# Designing a minibinder against an Acidobacteriota protein

The target is a luciferase domain-containing protein from an Acidobacteriota bacterium.

Target sequence: MRNQIQQIQKEVISWNGVTSSPHRFGGIEFRFGDAEIGHLHLGGTLDIPFPISVRKQLLEEGLVEPHHYVPNSGWVTFRAAADNVPRALWLLQLSYLRYALKATRKLEPSGGPRTAALRQVFSELVRLVPRDTEAKEQPA

Starting binder: MTVEEKFEELLKFMRENGIEIVSVEKVEKEGPSFAIIYHPDSLDESDEETVVFDYNEVAEGESLEVYIAGLRTSFNL

Predicted starting complex, target first:
Amino acid sequence: MRNQIQQIQKEVISWNGVTSSPHRFGGIEFRFGDAEIGHLHLGGTLDIPFPISVRKQLLEEGLVEPHHYVPNSGWVTFRAAADNVPRALWLLQLSYLRYALKATRKLEPSGGPRTAALRQVFSELVRLVPRDTEAKEQPA
Amino acid sequence: MTVEEKFEELLKFMRENGIEIVSVEKVEKEGPSFAIIYHPDSLDESDEETVVFDYNEVAEGESLEVYIAGLRTSFNL
């Protein structure tokens, strides 16, 4: 339990622009700049905010659960454990990319090449949402 | 500033910055909380995102500025 929480934290804070801070009850909150990309509770519960369209697709594929307090919102819940750390990271990466894409738009307001490349990566990640339980391929 | 005044200031910030609020919904939780549903700065103008204003966290010291800073990042303000 603690080892996979530290694994997730170590990987996520290595992403450009991402920091972590304490979340209530001993949890860890991850942010891109000042925007939350998700938070991880000590028990392994991972809560992630998404646009509702992305949440709907993730729920339809059985990859996440509705959030227990805001079940009709864009927030989702994933139960991180030692055997599914890659899925937890993939979900956090998906949340991260939508904010990173927005930040790139501000730097390149006319939709320059960096923005186009990030938009394509985001589209590819959403398209790769697995329909079965095989979620461990993202060959570099 | 009271928790209620902080909530109204958050809504004011959103409106003043062109953030279109879709709805404000009371959340079933111990104590009052509100889900503010809004149109994000995204290519799909019909999409929606949610920020949860937790009255208990704000009463215990969570700053209004945390919510504002998050929205500034989300909208590149």

All structures and binding outcomes here are computed predictions, with no experimental affinity measurements behind them.

## Round 1: Leu43Gln, Gly70Met, Leu77Asp

With the binder swaps Leu43Gln, Gly70Met and Leu77Asp, predicted binding goes down sharply. In the parent sequence, the best design so far, loop residue Leu43 rests against target Arg119. Helical Gly70 grazes target Asp34 and Ala35, and terminal Leu77 grazes target Lys106. Methionine may crowd a spot that suits glycine, but the variant cannot be placed reliably, so the cause stays open.

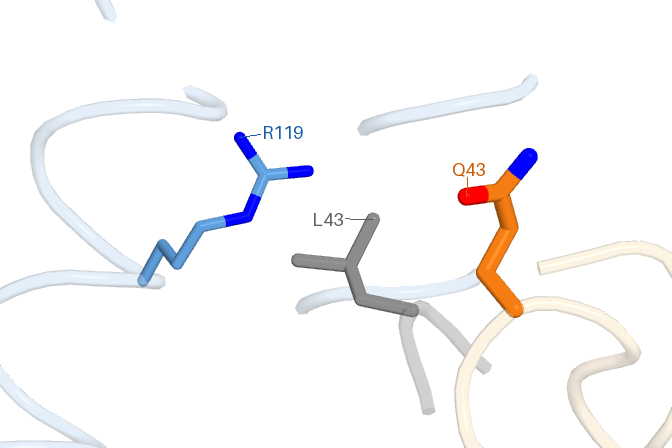
Binder Leu43Gln near target Arg119, with the old side chain gray, the new one orange and the target blue. These views use one predicted model apiece and draw its polar contacts as dashes; the text counts only contacts that most of the models share.

## Round 2: Glu49Pro, Ala69Ser

The Glu49Pro, Ala69Ser variant is predicted to bind the target far worse, and its position is uncertain. Binder Glu49, in the third strand, normally touches target Pro51 and forms salt bridges with target Arg98 and Lys102. Proline removes the charge and tends to distort strands. That is a plausible cause, though the swap at binder Ala69, beside target Asp34, may contribute.

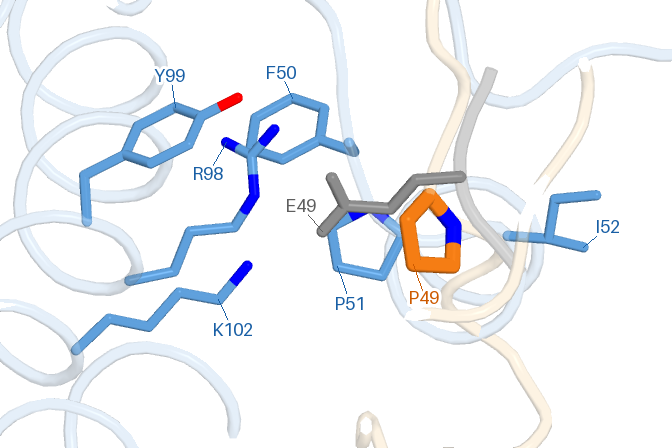
Binder Glu49Pro with target Pro51, Arg98 and Lys102.

## Round 3: Thr50His

Thr50His in the binder is expected to lower affinity greatly. Thr50, also in the third strand, sits against target Ser73 and hydrogen-bonds to the backbone of target Gly74, while its own backbone bonds to target Trp75. The variant has no dependable bound structure. Probably the larger histidine ring cannot reproduce the close fit of threonine's hydroxyl.

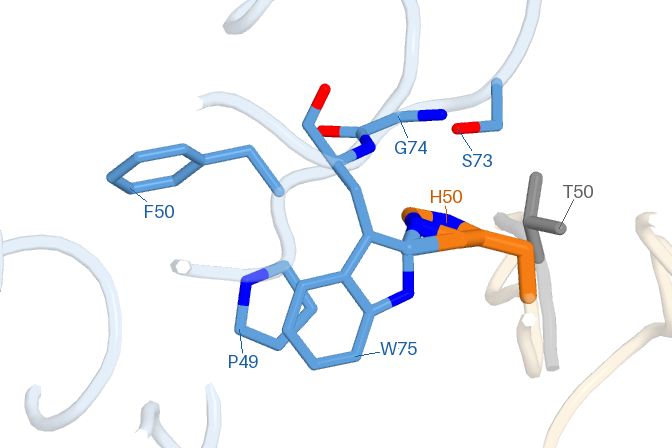
Binder Thr50His with target Ser73, Gly74 and Trp75.

## Round 4: Glu57Thr, Thr73Asn

Bottom line on Glu57Thr with Thr73Asn: much poorer predicted binding, with no trustworthy placement. Both binder positions are helical. Glu57 lies against target Arg24, while Thr73 nestles against target Phe32, Asp34 and Ala35 and hydrogen-bonds to the Asp34 backbone. Losing either the acid near arginine or threonine's methyl group near phenylalanine could matter.

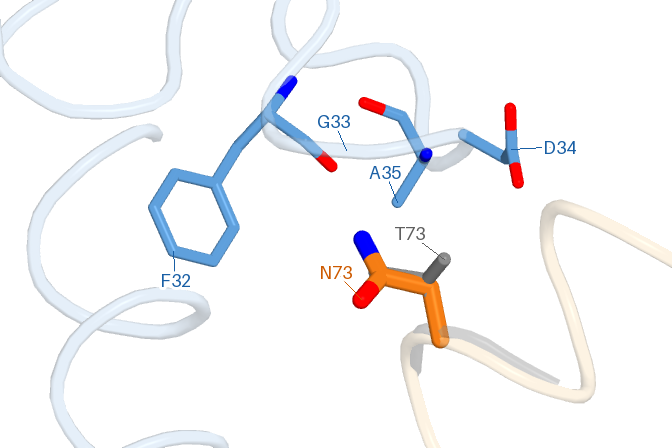
Binder Thr73Asn with target Phe32, Gly33, Asp34 and Ala35.

## Round 5: Leu43Val, Glu48Ser

With Leu43Val and Glu48Ser, predicted binding stays about where it was, and the parent sequence stands. The shorter binder Val43 only brushes target Arg105 and Arg119. Binder Ser48 gives up glutamate's close fit against target Ile52 but keeps the backbone-to-backbone hydrogen bond with it. This suggests that the backbone matters most at this third-strand position.

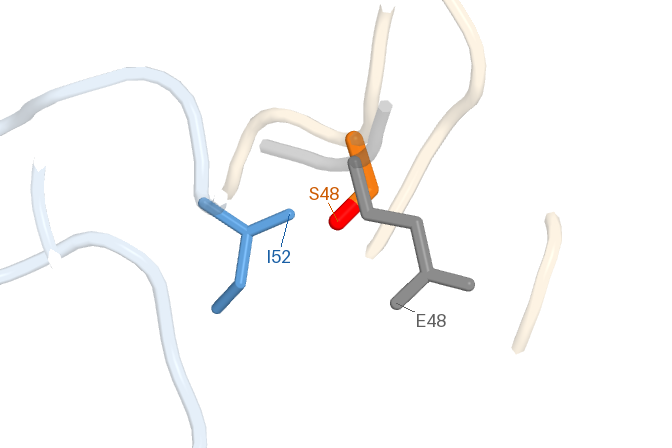
Binder Glu48Ser with target Ile52.

## Round 6: Asp47Thr, Ala69His, Ser74Phe

The Asp47Thr, Ala69His, Ser74Phe variant binds far worse in the prediction, which gives it no reliable position. Binder Asp47, in a loop, had hydrogen-bonded to target Ser53 and the backbone of target Ile52 and Ser53. The other swaps put rings on the binder's last helix, facing target Asp34 at position 69 and target Ala35, Tyr99 and Lys102 at position 74. Lost hydrogen bonds and crowding are both plausible causes.

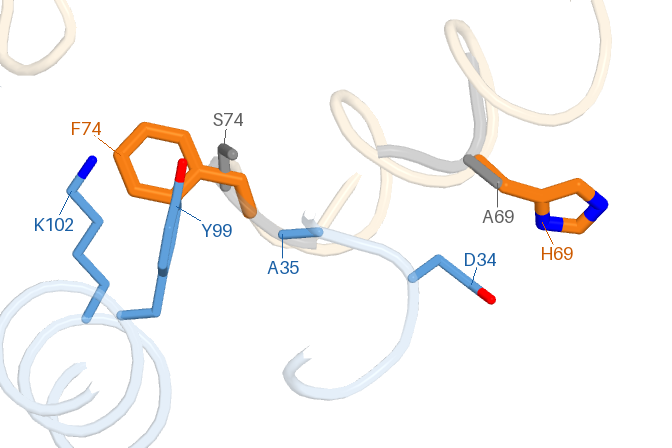
Binder Ser74Phe and Ala69His with target Asp34, Ala35, Tyr99 and Lys102.

## Round 7: Pro40Glu, Leu43Ile, Glu48Asp

Together, Pro40Glu, Leu43Ile and Glu48Asp are expected to raise affinity, and all are carried into a new parent sequence. Binder Pro40, in the second strand, hardly reached target Lys102, whereas Glu40 forms a salt bridge with it. Binder Ile43 meets the hydrophobic target residues Leu101 and Phe122, and binder Asp48 retains the contacts with target Ile52. Charge pairing and hydrophobic burial could each help, and this round cannot separate them.

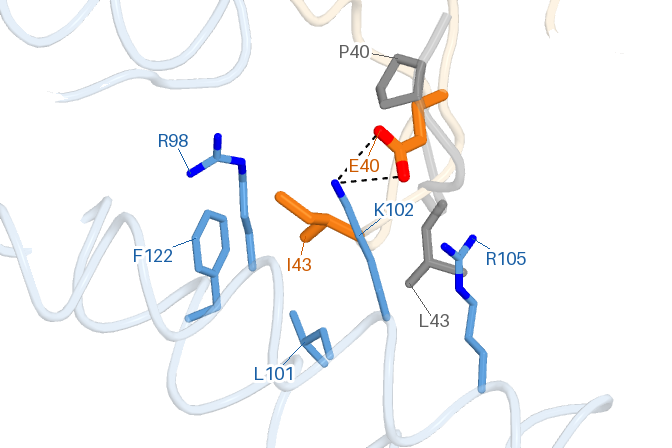
Binder Leu43Ile and Pro40Glu with target Leu101, Lys102 and Phe122.

## Round 8: Lys29Asn, Asn76Glu

Bottom line on Lys29Asn with Asn76Glu: predicted binding is essentially unaffected, so neither is kept. In the binder's first strand, Lys29 skimmed target His68, and Asn29 leans on target Tyr69, though binder Glu30 loses its contact with that ring. Near the binder's end, Glu76 touches target Lys106 as asparagine did, without gaining a salt bridge.

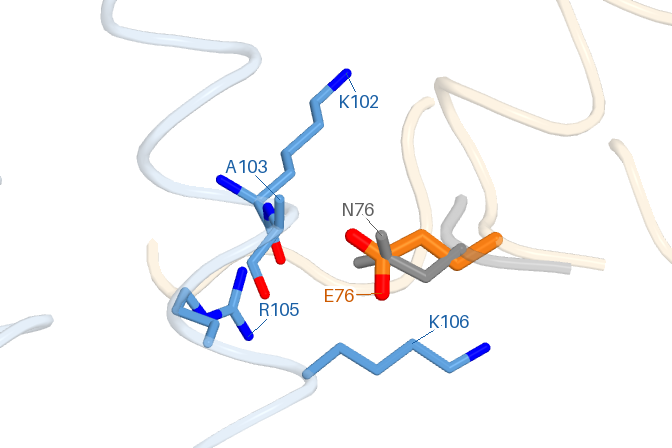
Binder Asn76Glu with target Lys102, Ala103, Arg105 and Lys106.

## Round 9: Glu40Lys, Ile43Leu, Asp48Glu

With Glu40Lys, Ile43Leu and Asp48Glu, predicted binding drops steeply and the binder's placement becomes uncertain. The latter two swaps restore starting residues, facing target Leu101 and Phe122 at position 43 and target Ile52 at position 48. Binder Lys40 replaces the salt bridge to target Lys102 with a like charge, which makes repulsion a reasonable suspect.

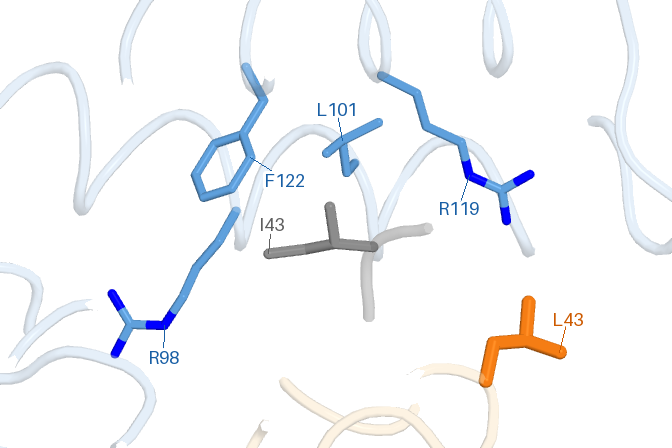
Binder Ile43Leu with target Arg98, Leu101, Arg119 and Phe122.

## Round 10: Ile43Leu, Asp48Glu

The Ile43Leu, Asp48Glu variant is predicted to bind better and becomes the parent sequence. Binder Leu43 keeps target Phe122 but loses target Leu101, and binder Glu48 holds target Ile52 as before. These contacts do not explain the gain.

The comparisons teach more. This design differs from round 9 only at position 40, which pins that loss on lysine. It differs from the start only by Pro40Glu, so that swap helps on its own.

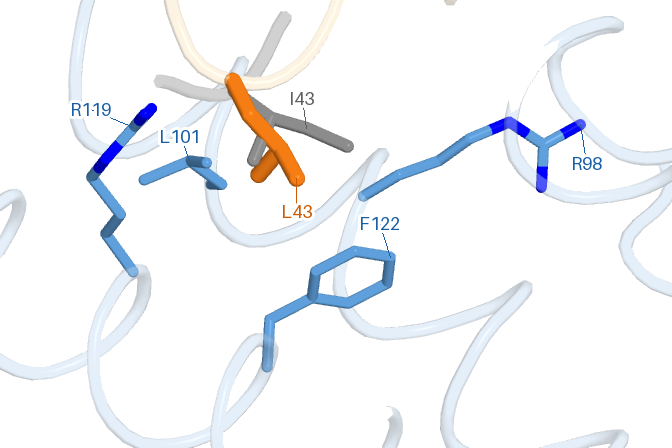
Binder Ile43Leu with target Arg98, Leu101, Arg119 and Phe122.

## Round 11: Glu57Arg, Ser74Glu, Asn76Asp

Glu57Arg, Ser74Glu and Asn76Asp together are expected to lower affinity. Binder Glu74 and Asp76 gain salt bridges to target Lys102 and Lys106, respectively, replacing the hydrogen bonds that Ser74 and Asn76 made to Lys102. Meanwhile, binder Arg57 trades a salt bridge with target Arg24 for contact between like charges. That reversal may outweigh the new pairs, but it is not tested alone.

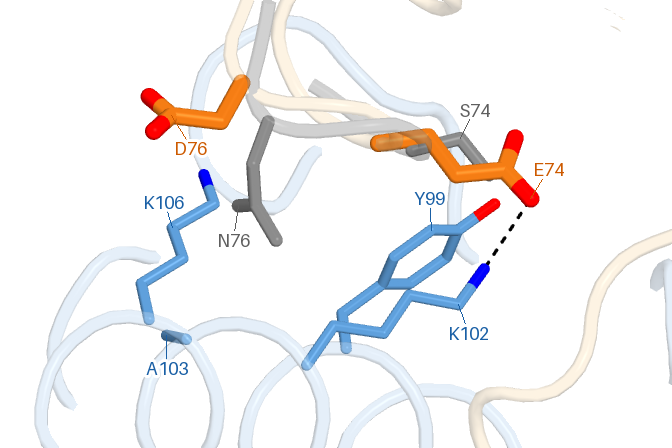
Binder Asn76Asp and Ser74Glu with target Tyr99, Lys102 and Lys106.

## Round 12: Asp41Gln, Glu49Leu, Asn76Trp

Bottom line on Asp41Gln, Glu49Leu and Asn76Trp: far poorer predicted binding. Binder position 41, in a loop, loses its faint contact with target Lys102. Binder Leu49 touches target Pro51 and Arg98 but cannot form glutamate's salt bridges. Binder Trp76 lies against target Ala103 and Lys106, giving up the hydrogen bond to the target Lys102 backbone. Hydrophobic contact seems a poor substitute for polar pairing on this basic helix.

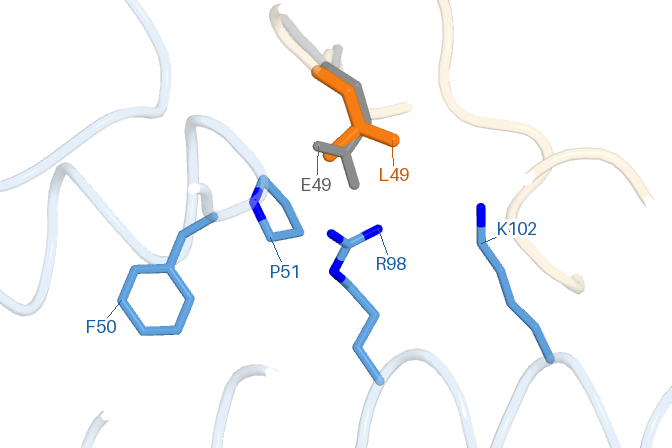
Binder Glu49Leu with target Phe50, Pro51, Arg98 and Lys102.

## Round 13: Glu25Val

With Glu25Val, predicted binding goes down. Binder Glu25, in the first strand, only just reaches target Asn72, and valine makes no lasting contact with the target. So faint an interaction hardly explains the loss, although a long polar side chain may suit this spot.

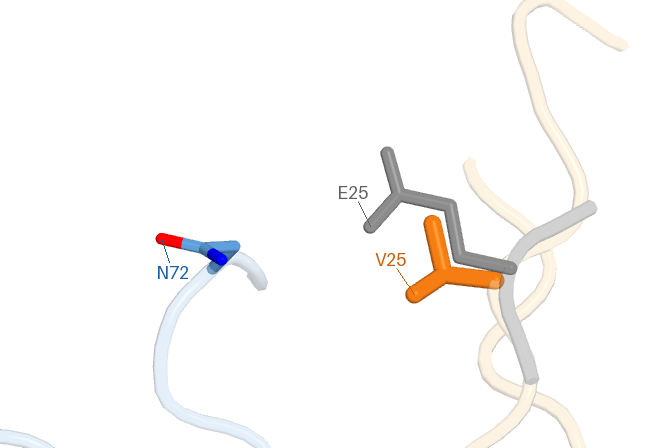
Binder Glu25Val with target Asn72.

## Round 14: Glu25Ala

The Glu25Ala variant is also predicted to bind worse, and it too loses touch with target Asn72. Since small alanine and branched valine both cost binding, the likelier cause is the missing reach or charge of glutamate. The parent sequence keeps Glu25.

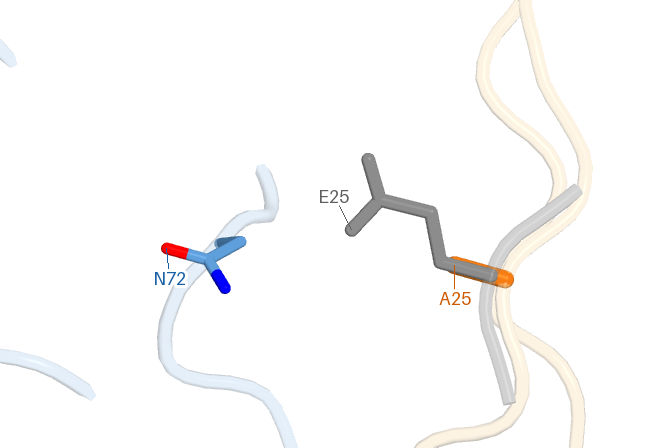
Binder Glu25Ala with target Asn72.

## Round 15: Leu43Trp, Glu49Phe, Ala69His

Leu43Trp, Glu49Phe and Ala69His in the binder are expected to lower affinity. Binder Trp43 extends beyond target Phe122 to target Pro51, Val54, Arg98 and Leu101, while binder His69 still meets target Asp34. Binder Phe49 covers target Pro49, Phe50, Pro51 and Arg98 but forfeits the salt bridges. Broader contact apparently fails to compensate. Every variant lacking Glu49 has fared worse, though each carries other swaps.

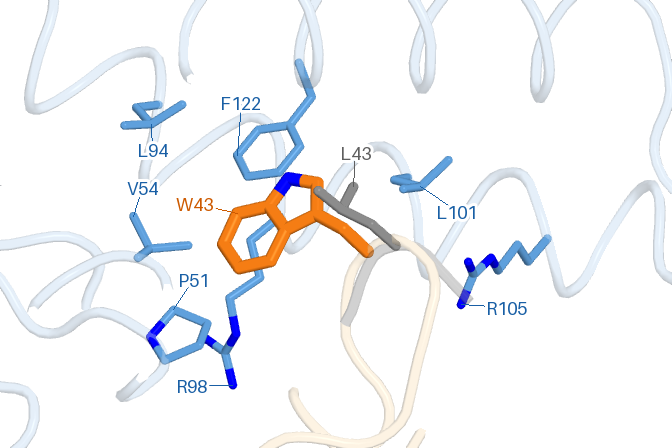
Binder Leu43Trp with target Pro51, Val54, Arg98, Leu101 and Phe122.

## Round 16: Pro32Arg

Bottom line on Pro32Arg: greatly improved predicted binding, and the swap is kept. Binder Pro32, in the second strand, had no stable contact, whereas arginine lies against target Tyr69. Its long, cationic side chain suits an aromatic ring, and removing proline may also help the strand.

Nearby, binder Glu25 gains a hydrogen bond to target Asn72, and binder Lys29 and Glu30 gain bonds to target His68. Binder Val27 leaves target Tyr69 and Val70, and binder Glu40 no longer presses against target Lys102. The benefit may therefore reflect a wider adjustment.

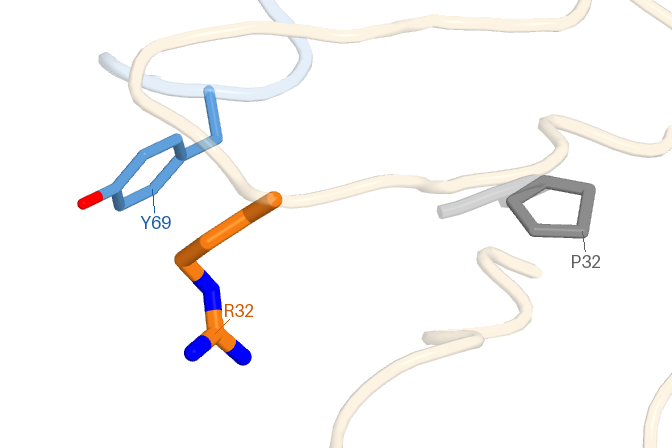
Binder Pro32Arg with target Tyr69.

## What the predictions favor

The best design overall is the starting binder plus Pro32Arg and Pro40Glu. It is predicted to bind far better than the start, with a confidently modelled interface.

Final binder: MTVEEKFEELLKFMRENGIEIVSVEKVEKEGRSFAIIYHEDSLDESDEETVVFDYNEVAEGESLEVYIAGLRTSFNL

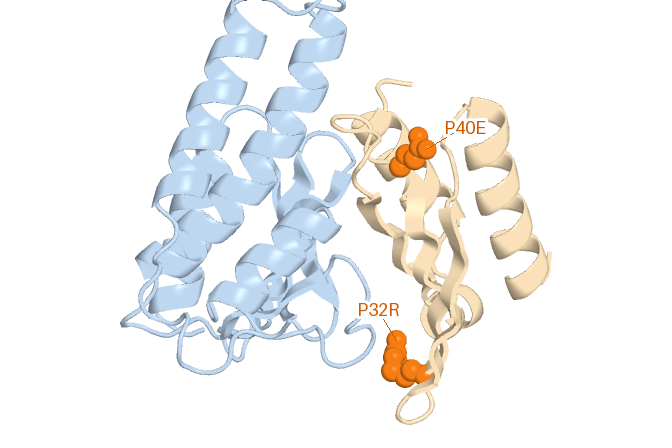
The final complex, with the target pale blue, the binder pale orange and side chains that differ from the start as orange spheres.

The predictions favor an interface built around the binder's third strand. Asp47 hydrogen-bonds to target Ser53, the backbone at position 48 pairs with target Ile52, and Glu49 bridges to target Arg98 and Lys102. Small, polar Thr50 fits against target Ser73 and Gly74.

Around this core, the target loop from His68 to Asn72 favors long side chains, notably binder Arg32 at Tyr69 and binder Glu25 at Asn72. The target's basic helix favors glutamate at binder position 40, although that residue is not among the final model's main contacts. The same helix accepts hydrophobic binder Leu43 and hydrogen bonds from binder Ser74 and Asn76. Binder Glu57 pairs with target Arg24, and binder Thr73 fits beside target Phe32.

The clearest things to avoid are histidine at binder position 50, lysine at 40 and short nonpolar residues at 25. More tentatively, since these swaps come only in combinations, the predictions also disfavor replacing the binder's acids at 47, 49 and 57 or adding bulk to its last helix.